# Minibinder variants against an Actinomycetes kinase

The binder covered a patch of an Actinomycetes kinase where two helices and their neighboring loops presented leucine, tyrosine and proline side chains, along with several acidic groups. All structures and outcomes described here were computed, and none was measured in an experiment.

Target sequence: MLIAMAGLPGAGKSTLAEVVGARRKITVLSVDQIETAILKAGISAGQPIGLAAYLVAETLAESVLMHGRDIIIDAVNAVDPAREQWVNLAERTGSGVRFIEIVCSDREEHKSRLVERAAKRAQSGAIARNAVEHNLDEYSPWSGSSGAVARITLDSAGSLGVNVERAIAFLDA

Starting design, a 65-residue minibinder: LNVGMTLEDLIAEVPDDMSDENRSEFDPHVAYHRATTDPGRLRMIRAFMRGVLREARLESRARRQ

Binder helix 2 initially lay along target G46, Q47 and P48 and reached target L51 and L55. Helix 3 covered the surface around target Y54 and P81 and formed salt bridges with target E58, E84 and E138. Below, residues belong to the binder unless marked as the target's. Each step was made from, and compared with, the best design so far.

## 1. E25T/F48Y

The predicted effect of E25T/F48Y on binding was unfavorable. E25 had shared a backbone hydrogen bond with target G46 and rested against target Q47 and P48, while F48 had covered target G50, L51 and Y54.

The variant could not be placed reliably, so its contacts were unknown. Threonine tends to destabilize helices, and tyrosine adds a hydroxyl that is costly to bury, so either could have contributed. The starting design was kept.

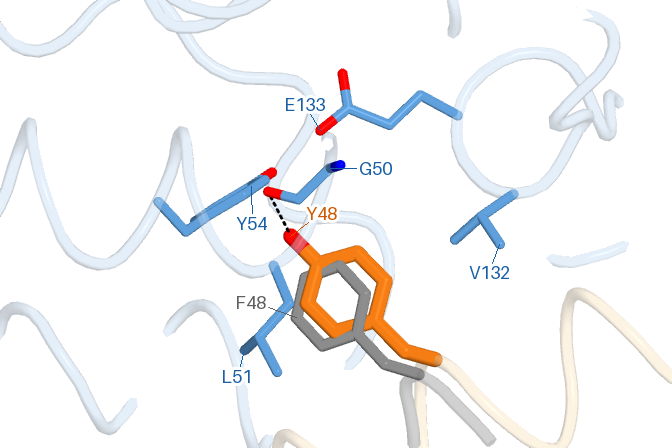
F48Y is shown near target G50, L51 and Y54, with the old side chain in gray, the new one in orange and target residues in blue. Each close-up shows one of several predicted models, with close polar atoms joined by dashes; a bond that most other predictions lack is treated as absent in the text.

## 2. M44L/E55R

Against the starting design, M44L/E55R was predicted to bind far better. In helix 3, M44 had touched target Y54 and Q85, whereas L44 met target L51, A82 and Q85. Its compact, branched shape may have suited this largely nonpolar spot.

E55 had only grazed target H134. R55 hydrogen-bonded to target N135 and lay against target R129, despite their like charges. Neither mutation was tested alone, and both were carried forward.

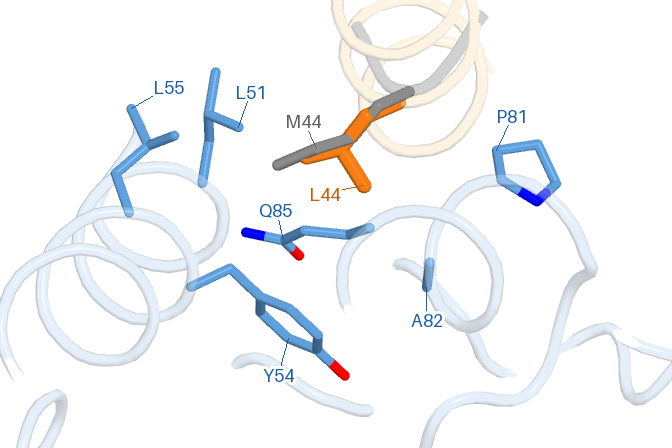
M44L is shown among target L51, Y54, A82 and Q85.

## 3. D9E/Y32E

D9E/Y32E was expected to leave the binder less able to bind. Position 9, in helix 1, had no lasting target contact in either form. Y32 had covered target L51 and L55, and glutamate gave up both contacts, probably because a small charged group is a poor partner for leucines. Elsewhere, I45 reached target L51 and L44 lost target Q85. The pair was dropped.

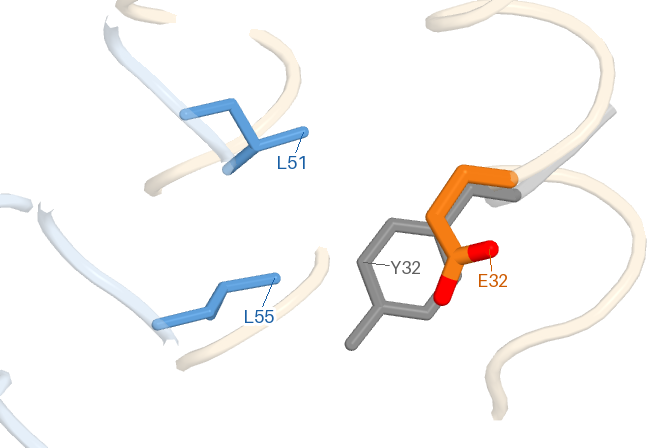
Y32E is shown beside target L51 and L55.

## 4. E25V/F48S

E25V/F48S greatly weakened predicted affinity. V25 touched target G46 but lacked the glutamate's hydrogen bonds to target G46 and N135, its contact with target Q47 and its salt bridge to target R129.

S48 only brushed target L51, where phenylalanine had covered target G50, L51, Y54 and L136. H29 also lost target L51. Stripping away both polar links and a large hydrophobic ring plausibly explained the drop, and neither mutation was kept.

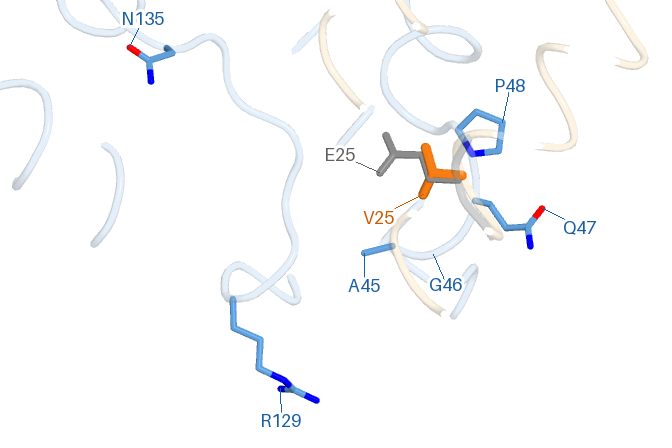
E25V is shown with target G46, Q47, R129 and N135.

## 5. S24A/H29Q

For S24A/H29Q, binding was expected to hold about level. Alanine removed the hydrogen bond from S24 to the backbone of target G46, while Q29 sat against target P48 and L51 as histidine had. E25 gained contact with target P48, and R54 lost a salt bridge to target D137. The serine's hydrogen bond therefore seemed dispensable in this setting. The step 2 design was retained.

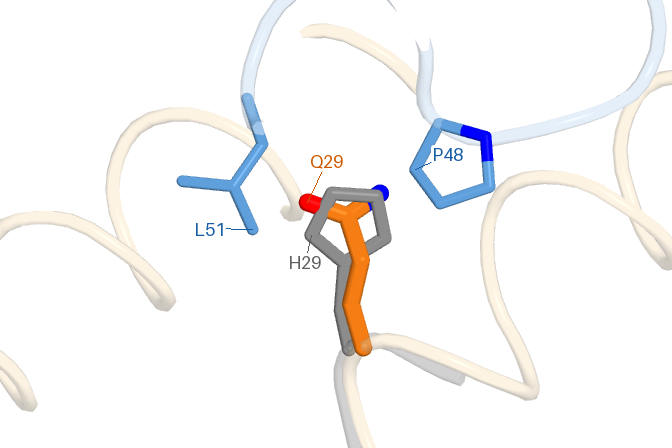
H29Q is shown next to target P48 and L51.

## 6. H29I/G51K/L58R

The computed effect of H29I/G51K/L58R on binding was favorable. I29 kept the contacts with target P48 and L51, now with a fully nonpolar side chain that may have matched them better. G51 had skimmed target N135, and K51 found no steady partner.

L58 had made no lasting contact, but R58 lay against target H134, hydrogen-bonded to it and formed a salt bridge with target D137. R54 lost its own bridge to that aspartate, and E25 gained target P48. All three mutations were carried forward, with their separate contributions unresolved.

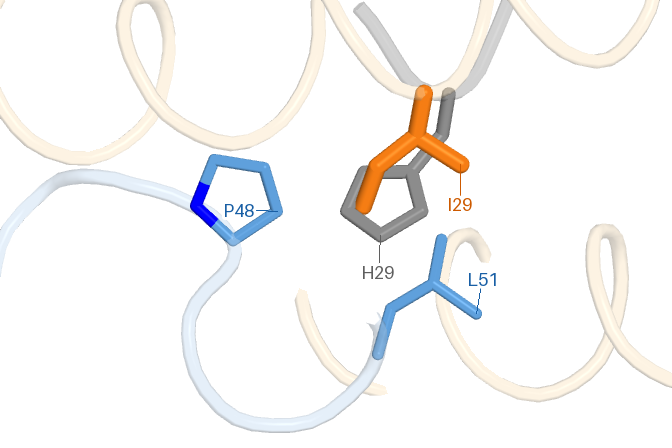
H29I is shown with target P48 and L51.

## 7. E25K/R41A/F48Y

Compared with the best design so far, E25K/R41A/F48Y was modelled as binding far worse. No dependable structure of the complex emerged, leaving only the old contacts as clues. Lysine reversed the charge that had paired with target R129, alanine could not replace the salt bridge from R41 to target E58, and tyrosine added a hydroxyl to the ring that had covered target G50, L51 and Y54. The set was discarded.

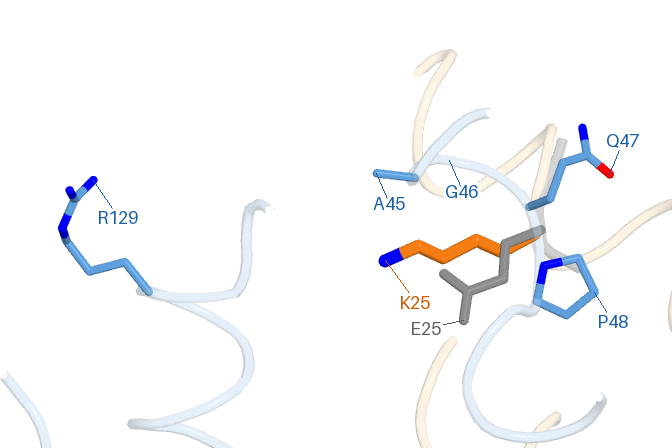
E25K is shown near target G46, Q47, P48 and R129.

## 8. R41Q/R55M

R41Q/R55M was predicted to leave the binder much less able to bind. Q41 reduced the salt bridge with target E58 to a neutral hydrogen bond and lost contact with target L55. R55 had rested on target R129 and H134, whereas M55 only grazed target R129 and N130.

Removing positive charges near target R92 and R129 apparently did not compensate, nor did a new hydrogen bond from N22 to target R129. Both arginines were retained.

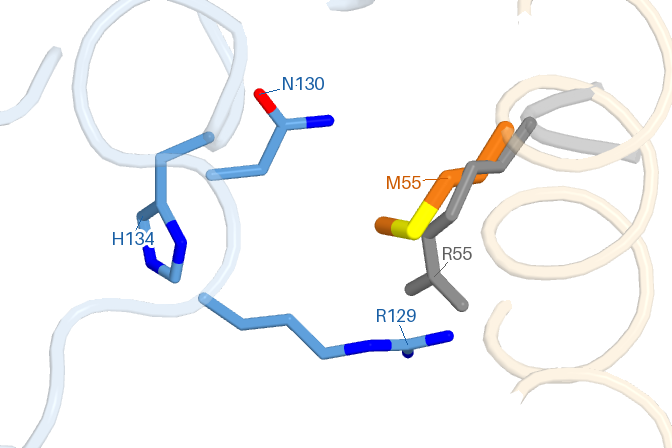
R55M is shown with target R129, N130 and H134.

## 9. E21W/R43N

E21W/R43N left predicted affinity about where it was. W21 kept contact with target G46 and added target A45, but gave up the salt bridge to target R129. N43 stayed against target P81 without the arginine's bridge to target E84. E25 and R55 also lost their links to target R129.

These salt bridges may have been worth little, as is common for charges exposed to water, or the tryptophan may have offset their loss. The step 6 design was kept.

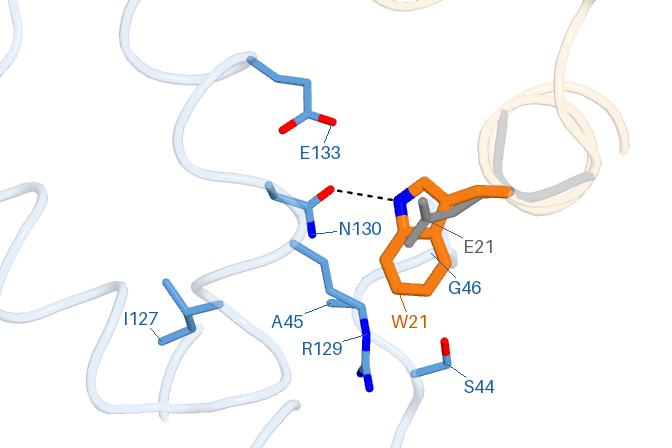
E21W is shown near target A45, G46 and R129.

## 10. E25H/R55E

With E25H/R55E, binding was expected to fall. H25 preserved the backbone bond to target G46 and the neighboring loop contacts, but exchanged the salt bridge to target R129 for a hydrogen bond. E55 lost target H134 and hardly reached target R129, despite their opposite charges. Either change might have been responsible, and both were dropped.

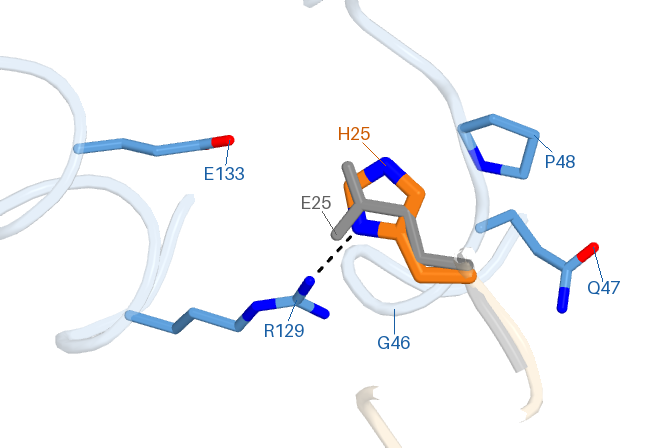
E25H is shown with target G46, Q47, P48 and R129.

## 11. E25L/I29W/R58Q

E25L/I29W/R58Q had a strongly unfavorable predicted effect on binding. The variant's position on the target was too uncertain to assign contacts. Leucine and glutamine lacked the charges that had paired E25 with target R129 and R58 with target D137, and tryptophan may have been too bulky where I29 had met target P48 and L51. None was kept.

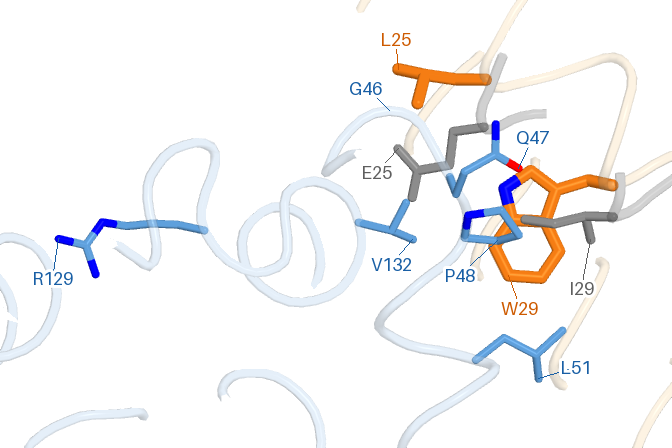
E25L/I29W is shown near target G46, P48, L51 and R129.

## 12. G40Y/L44F/E59H

Relative to the best design so far, G40Y/L44F/E59H was computed to bind worse. Y40 settled against target N88, which glycine had scarcely reached, and H59 brushed target H134 where glutamate had had no steady partner. F44 kept the leucine's contacts and added target Y54 and L55, while R41 lost target L55.

The larger ring may have crowded its neighbor, although the mostly added contacts did not clearly explain the result. The mutations were dropped.

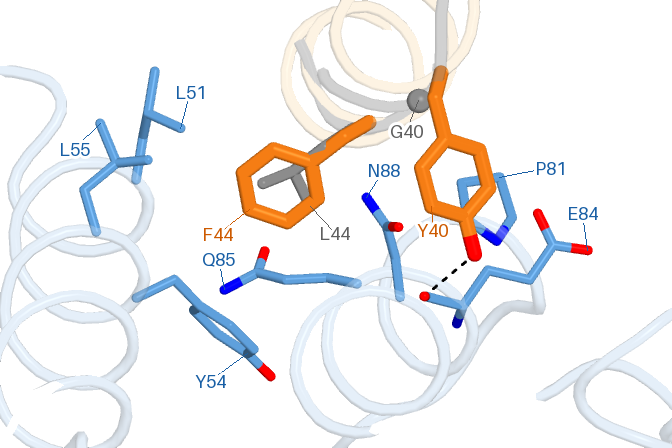
L44F/G40Y is shown among target L51, Y54, L55, Q85 and N88.

## 13. P28A/I29M

P28A/I29M was expected to leave the binder better able to bind. Both positions kept their partners, with A28 on target P48 and M29 on target P48 and L51. S24 gained packing against target G46, while E25 and R55 lost their links to target R129.

These contacts gave no clear reason for the gain. Replacing proline may have steadied helix 2, and flexible methionine may have fitted the surface more easily. Both mutations were carried forward.

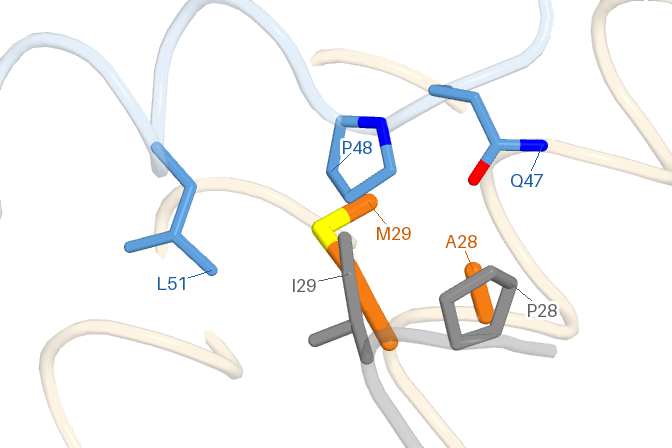
P28A/I29M is shown beside target Q47, P48 and L51.

## 14. R41W/F48Y

R41W/F48Y sharply weakened modelled affinity. W41 lay on target L51 and L55 but could not form the salt bridge to target E58. Y48 hydrogen-bonded to the backbone of target G50 and lost target Y54.

L44 traded target Q85 for target Y54, A47 left target P81, and R54 no longer packed against target E138. Together these changes suggested that helix 3 had been unseated. The pair was discarded.

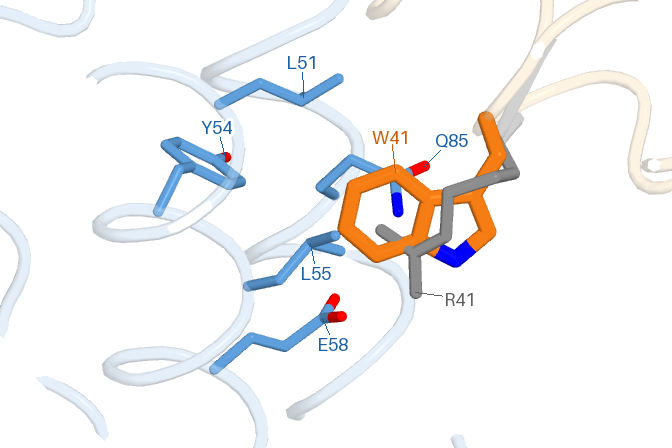
R41W is shown with target L51, L55 and E58.

## 15. R41A/R55D

For R41A/R55D, binding was predicted to fall. A41 lost both target L55 and the salt bridge to target E58. R55 had no steady contact by this stage, whereas D55 touched and hydrogen-bonded to target H134, though near the like charge of target E138. R58 also gained contact with target H134. The losses at position 41, the repulsion or both probably outweighed these gains, and neither mutation was kept.

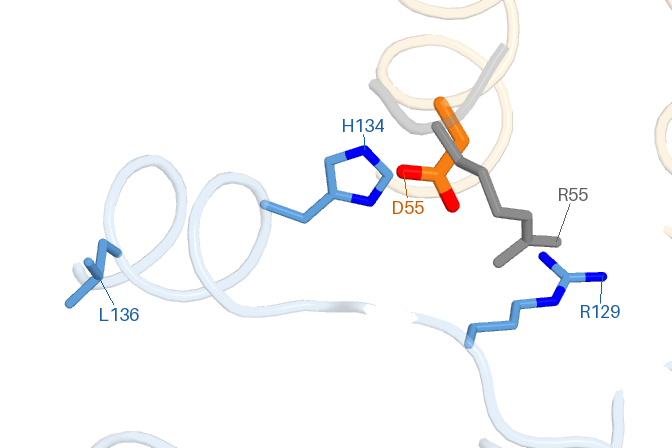
R55D is shown near target R129, H134 and L136.

## 16. A28F/L44Y

The predicted effect of A28F/L44Y on binding was strongly unfavorable. F28 kept target P48 and added target Q47. Y44 retained the leucine's partners and added target Y54, L55 and P81. The extra contacts did not explain the drop, but the rings may have been too large, or the tyrosine hydroxyl costly to bury. Both mutations were dropped.

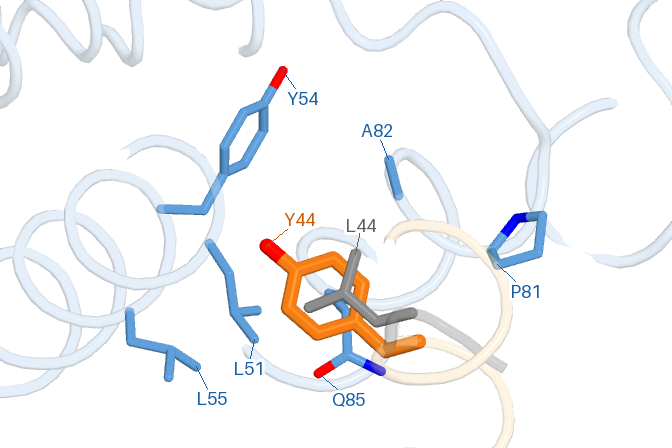
L44Y is shown among target L51, Y54, L55, P81, A82 and Q85.

## The best design overall

The step 13 design ranked highest and was predicted to bind far better than the start, with a confidently modelled interface. It carried P28A/H29M/M44L/G51K/E55R/L58R.

Final sequence: LNVGMTLEDLIAEVPDDMSDENRSEFDAMVAYHRATTDPGRLRLIRAFMRKVLRRARRESRARRQ

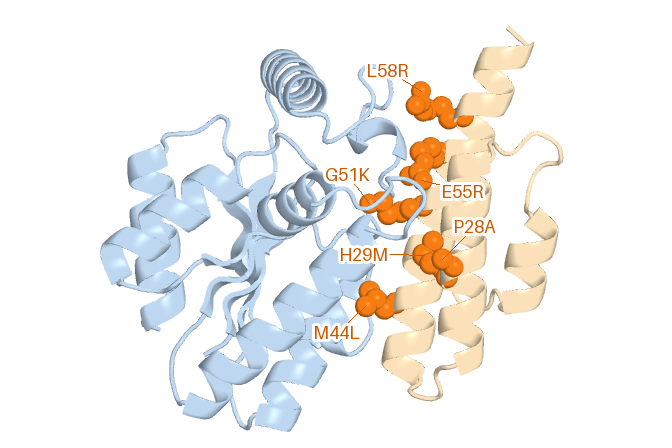
The final complex is shown with the target in pale blue, the binder in pale orange and side chains that differ from the start as orange spheres.

## What this target wants from a binder

The predictions favored a hydrophobic center around target L51, supplied by M29, Y32, L44 and F48. Aromatic rings at position 44, tyrosine or serine at 48 and glutamate at 32 appeared only in lower-ranked variants, always alongside other mutations.

Along the target's G46 to P48 loop, the predictions favored a small A28 next to nonpolar M29, with E25 making a backbone hydrogen bond. Every variant that replaced E25 ranked lower, although its salt bridge to target R129 appeared dispensable. Positions 21, 24 and 43 tolerated the substitutions tried.

Around this center, the favored design paired R41 with target E58 and R54 with target E138, and every variant lacking R41 fared worse. Arginines at 55 and 58 arrived in favorable combinations but held no steady contacts in the final complex, so their roles were less certain. Overall, the predictions favored keeping these arginines and avoiding extra bulk in the center, even where it added contacts.